# Nanobody variants against an SCP2 domain-containing protein

Target, an SCP2 domain-containing protein from Alcaligenaceae (possibly a single domain): MIDMLWRETLMLKVNTDERLVWRGRHLSTSFLLQVDQAEYVIQISAGRIATVKKGPFPIADWVFALRASEAAWLEFLKPLPKPGFHDVMAMLKLKQLKMEGDLYPLMSHLLYFKDVLASVRRCEVAV

Starting nanobody: QVQLVESGGGLVQAGGSLRLSCAASGFIYRIDAMAWYRQAPGKQRELVAAIFRDGDLFYADFVKGRFTISRGNAKNTVYLQMNSLSVEDTAVYYCATVINDRNDESSMYWGQGTQVTVSS

Modelled complex:
Amino acid sequence: MIDMLWRETLMLKVNTDERLVWRGRHLSTSFLLQVDQAEYVIQISAGRIATVKKGPFPIADWVFALRASEAAWLEFLKPLPKPGFHDVMAMLKLKQLKMEGDLYPLMSHLLYFKDVLASVRRCEVAV
Amino acid sequence: QVQLVESGGGLVQAGGSLRLSCAASGFIYRIDAMAWYRQAPGKQRELVAAIFRDGDLFYADFVKGRFTISRGNAKNTVYLQMNSLSVEDTAVYYCATVINDRNDESSMYWGQGTQVTVSS
């Protein structure tokens, strides 16, 4: 279930949000997103999700990493997460997420990344 | 290399219906999702509907039950049945796919679009 969100839903949501893409138009980078033992490398090209590759990765080839448990990511992905799980900086403060590597792309485009990661949150649509 | 070809667009009166088709061809290991997007002049391209490999569906709020996404008998074909069309539905409609390769790498491919024009 969470695998589909990162591998499929993320690019469907992000790549059609032209305002979000425009905010990231000068950003091209790669990062690891880790959910417990599952690893995903996400390539961003000029603000669009170009590819998502599922691990394992014998060679670390990403600019930065966001690592958290499945439980932490599931709380983050709720439509209304608990305080402390509403974005990656809050999760970092609660030690529910680790940030590793060269964080400059993340920090220089922090609001972009917050919205990218939140894009896969489910909304109640069919009601 | 993957190609997506849309068809079924055209001119229709308000209240009318159209059925869009999209066929994906080329070297395709596994299609994980197929989707329809639309873009009106001067507006952002927006997701209309998606169908996932596991059968899950997504519809944008503005669809309000008027559109139905479905797969064709051929696995690489997706349809969008559009009913109760209004002038606000006028746009170029694009097919998109999320394709996974043999190395568990997912990427997104686009068609060239088909024009839908709704007249009052």

The site combined a largely helical stretch of the target, M4 to R19, with a strand running from A50 to K54. The nanobody's binding loops (CDRs) and framework covered the helical part, where hydrophobic M4, M11 and L12 lay among charged R7, E8 and K13. CDR3 also paired with the strand through backbone hydrogen bonds.

Every structure and every verdict on binding here came from computation, not measurement. Each candidate was made from, and compared with, the best design so far, called the template.

## CDR contacts with the helix

V98Y, in CDR3, was predicted to be severely damaging. The valine had nestled against target E8, M11 and L12, and the tyrosine variant could not be placed reliably. An aromatic ring was probably too large for this space.

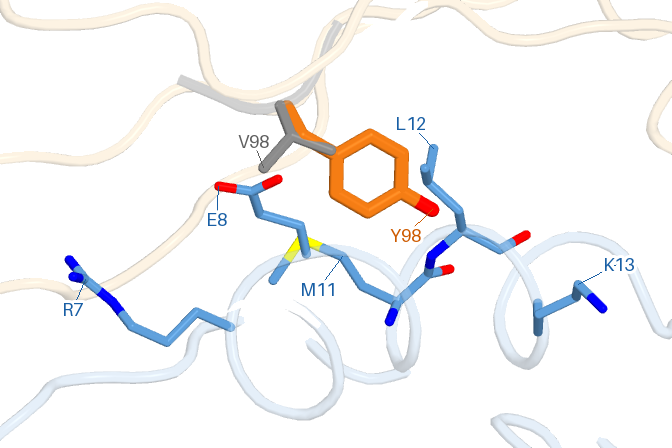
V98Y overlaid on the template's pose, with the old side chain gray, the new one orange and target R7, E8, M11, L12 and K13 blue. These views use one predicted model apiece and draw its polar contacts as dashes; the text goes by what most predictions agree on, which may be fewer bonds.

In CDR1, R30W was also predicted to be damaging. It removed a positive charge near target R7, which might have relieved repulsion, yet the binding arrangement became uncertain. The original contact did not explain the loss.

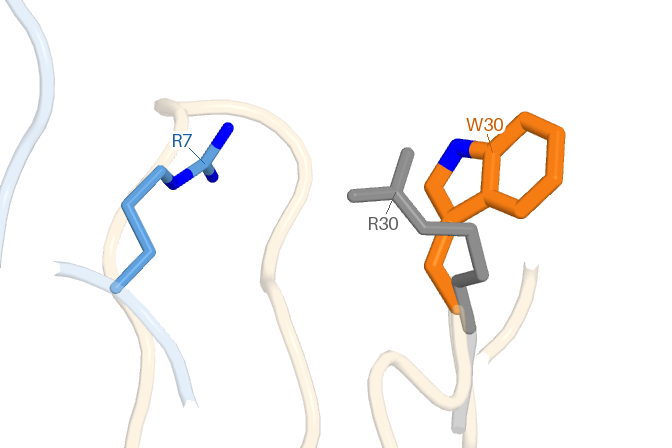
R30W beside target R7.

Prediction likewise marked D32N, in the same loop, as damaging. The aspartate had rested against target E8 despite their shared negative charge. Asparagine offered a similar shape without the charge but gave no dependable model, suggesting that the carboxylate was more useful than its neighbour implied.

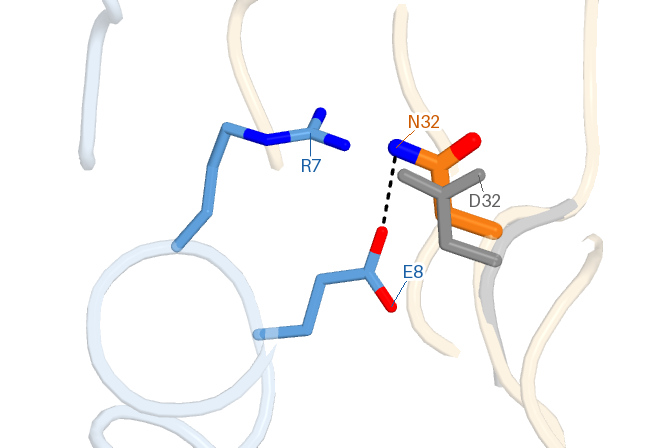
D32N with target R7 and E8.

The CDR2 substitution D56T was predicted to be advantageous and entered the template. Aspartate had grazed target M4 and R122, whereas threonine brushed only M4. A neutral side chain with a methyl group may have suited the methionine better, though the contact was slight.

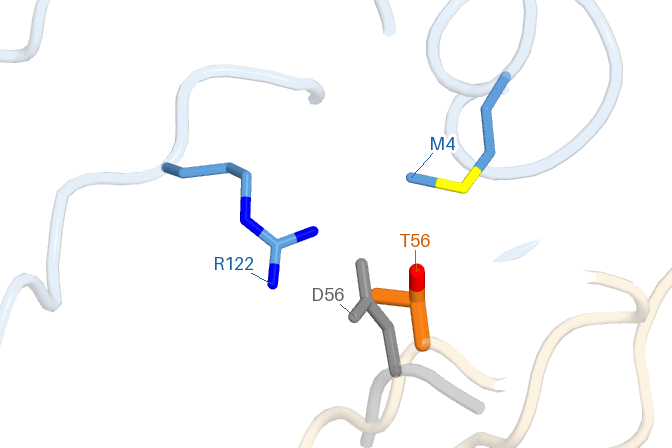
D56T near target M4 and R122.

## CDR3 along the strand

S106G came out as highly damaging in the prediction. The serine had formed a backbone-to-backbone hydrogen bond with target V52, and the glycine variant had no trustworthy placement. Glycine can make the same bond, so its extra flexibility may have unsettled the pairing.

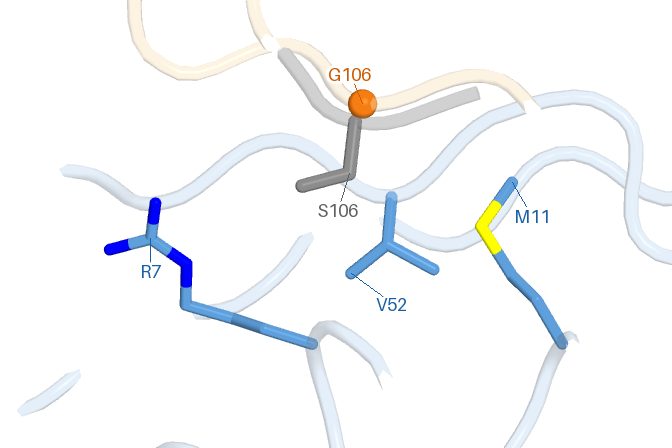
S106G with target R7, M11 and V52.

N103T was predicted to do substantial damage. Both side chains only skimmed target K53. Elsewhere, binder N100 lost its hydrogen bond to target R7, while binder A33 and T56 gained contacts with target E8 and V125, respectively. The branched threonine may have altered the loop's shape, but no single contact clearly accounted for the result.

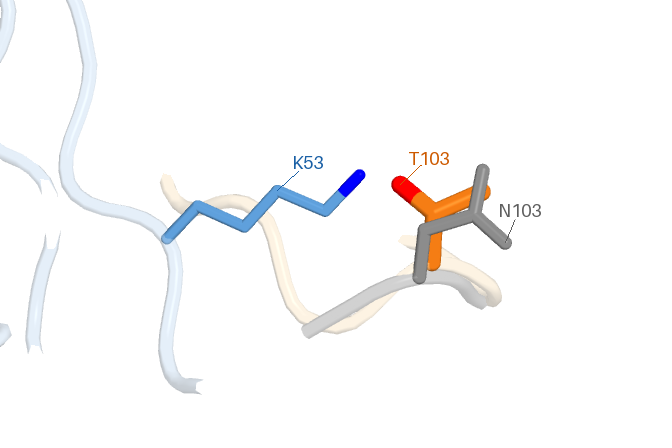
N103T next to target K53.

Although chemically conservative, E105D was predicted to be strongly damaging. Glutamate had lain against target T51 and K53, and with aspartate the complex could not be modelled with confidence. The shorter side chain plausibly lacked the reach to cover both.

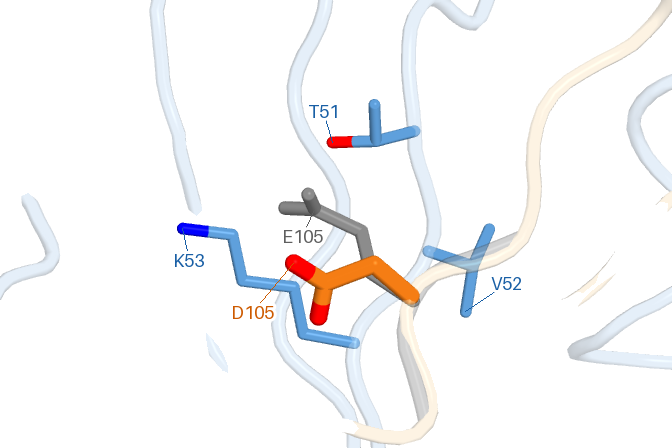
E105D alongside target T51, V52 and K53.

The prediction for E105W was also heavily damaging. Tryptophan offered more surface for target T51 and K53, but no reliable arrangement emerged. Together with the aspartate result, this suggested a need for glutamate's combination of length, flexibility and charge.

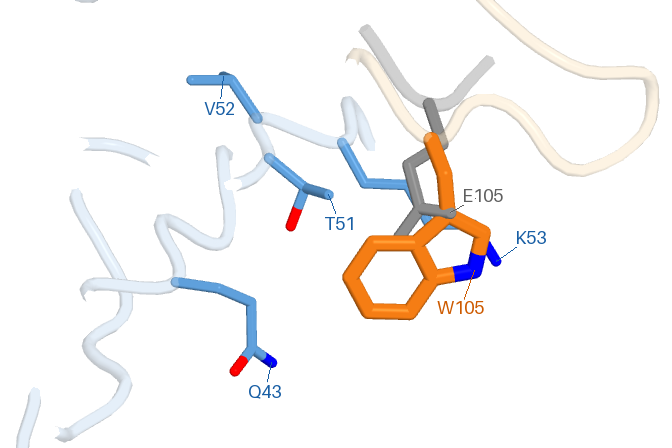
E105W with target Q43, T51, V52 and K53.

## The helix face and its margins

D54T, in CDR2, was predicted to be advantageous and was carried forward with D56T. Old and new residues both made only glancing contact with target M4, while binder A33 gained packing against target E8. As at position 56, removing a charge near the methionine may have helped.

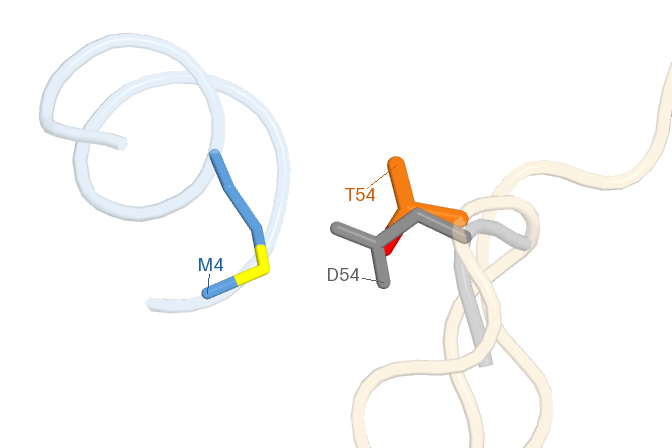
D54T beside target M4.

In CDR3, V98T was computed to be very damaging. The valine's contacts with target E8, M11 and L12 gave way to an uncertain model. Threonine is nearly the same shape but exchanges a methyl for a hydroxyl, which was probably costly to bury against methionine and leucine. With V98Y, this pointed to a position that needed to be both compact and nonpolar.

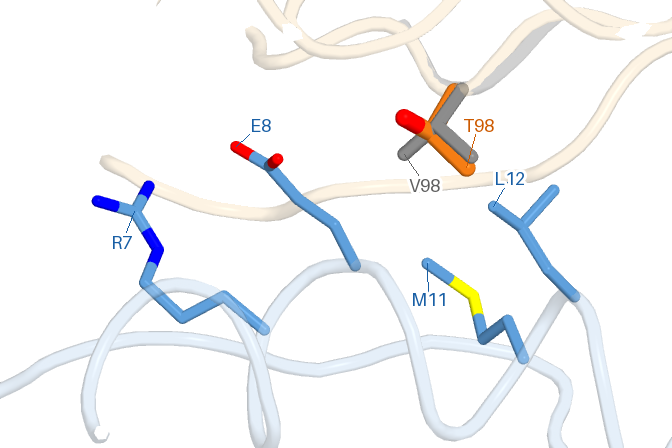
V98T among target R7, E8, M11 and L12.

Y59H, in CDR2, was predicted to be tolerated, with essentially no change, and the template kept its tyrosine. Either ring only just reached target E124, consistent with a peripheral position.

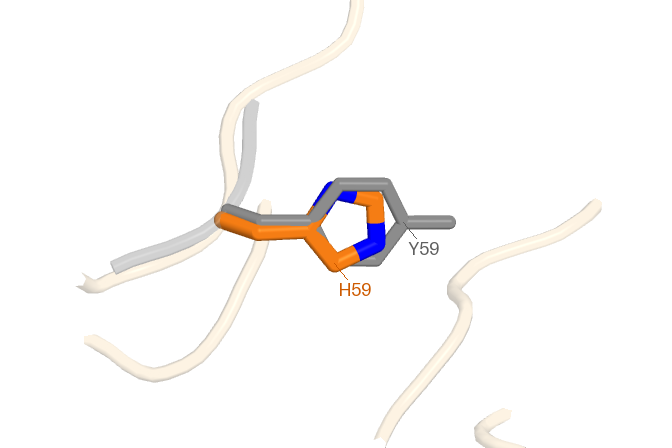
Y59H, with no target residue near enough to be drawn.

The CDR3 substitution N100T was predicted to be highly advantageous and joined the template. Asparagine had hydrogen-bonded to target R7, which threonine merely brushed, and the backbone of binder D104 also lost its hydrogen bond to R7. These losses did not explain the gain. Threonine may have favored a more suitable loop conformation.

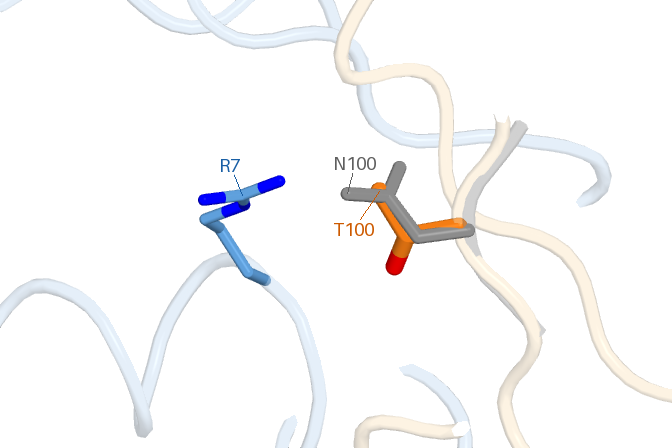
N100T near target R7.

## CDR1 beside target E8

D32H was predicted to be severely damaging. Histidine kept the packing on target E8 and replaced the like-charge pairing with a hydrogen bond. Farther away, binder Q44 lost its packing on target E18, and binder F58 gained contact with target C123. Since both asparagine and histidine fared worse, the aspartate's charge may have supported the loop or complemented nearby target R7.

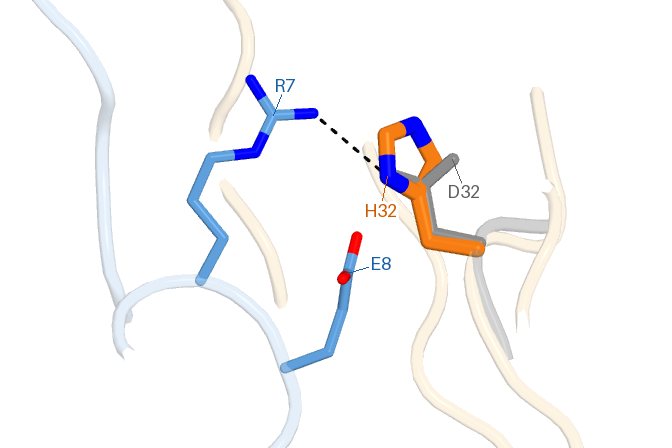
D32H with target R7 and E8.

For A33G, too, the predicted damage was large. Alanine had lightly touched target E8 and L12, whereas glycine made a backbone hydrogen bond to E8. Binder F52 gained contact with target T9, and binder R53 formed a salt bridge with target D3 while approaching the like-charged R7. In the framework, Q44 lost its hydrogen bond to the backbone of target E18, and R45 lost its packing on target T16. Removing the methyl group may have let the nanobody shift at the framework's expense.

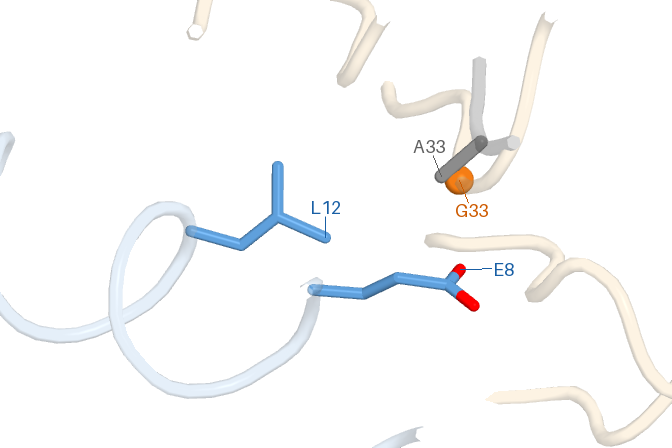
A33G beside target E8 and L12.

## The strand surface

E105D, made this time on the template carrying D54T+D56T+N100T, was again predicted to be strongly damaging. Aspartate still lay against target K53 but lost the glutamate's contact with T51, supporting the idea that reach mattered. Binder M108 also lost its packing on target N15, while binder F58 gained contact with target C123.

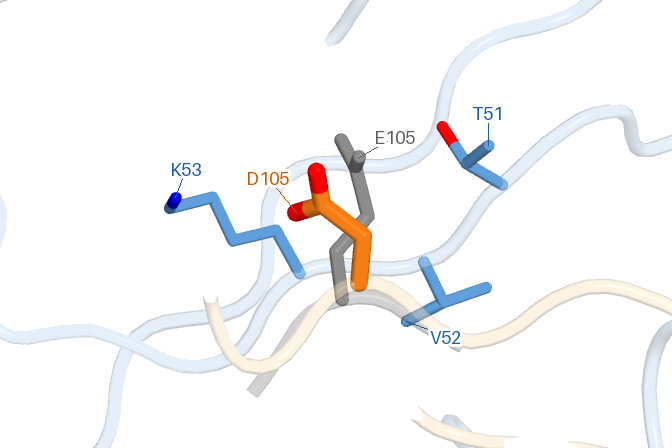
E105D in the later template, with target T51, V52 and K53.

## The whole interface

The best design carried D54T+D56T+N100T. Its interface was modelled with confidence, and the combination was predicted to be highly advantageous relative to the start.

Its sequence: QVQLVESGGGLVQAGGSLRLSCAASGFIYRIDAMAWYRQAPGKQRELVAAIFRTGTLFYADFVKGRFTISRGNAKNTVYLQMNSLSVEDTAVYYCATVITDRNDESSMYWGQGTQVTVSS

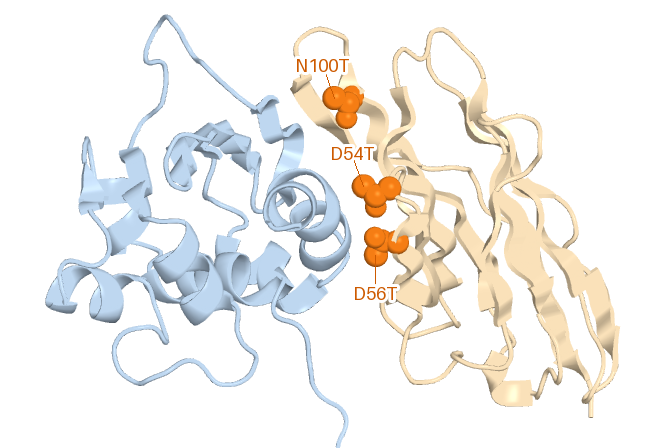
The final complex, with the target pale blue, the nanobody pale orange and the side chains of D54T+D56T+N100T as orange spheres.

Against the helix, the predictions favored a compact, nonpolar valine at binder position 98, facing target E8, M11 and L12. Binder F52 and M108 shared this patch, and framework Y37, Q44, R45, L47 and W110 covered target L12, K13, T16 and E18, although none of these supporting positions was varied.

Along the strand, the favored design paired the backbones of binder D104 and S106 with target K54 and V52, and D104 formed a salt bridge with target R7. Predictions preferred glutamate at binder position 105, long enough to span target T51 and K53, along with serine at 106 and asparagine at 103. They favored small, neutral threonines at 54 and 56 near target M4 and at 100 near R7, with CDR1 retaining R30, D32 and A33.

The predictions disfavored bulk or polarity at 98, glycine at 33 or 106, and a shorter or much larger residue at 105. Removing an apparent charge clash or adding a hydrogen bond was no dependable guide: D32H did both and fared far worse, while the largest predicted gain came with hydrogen bonds lost.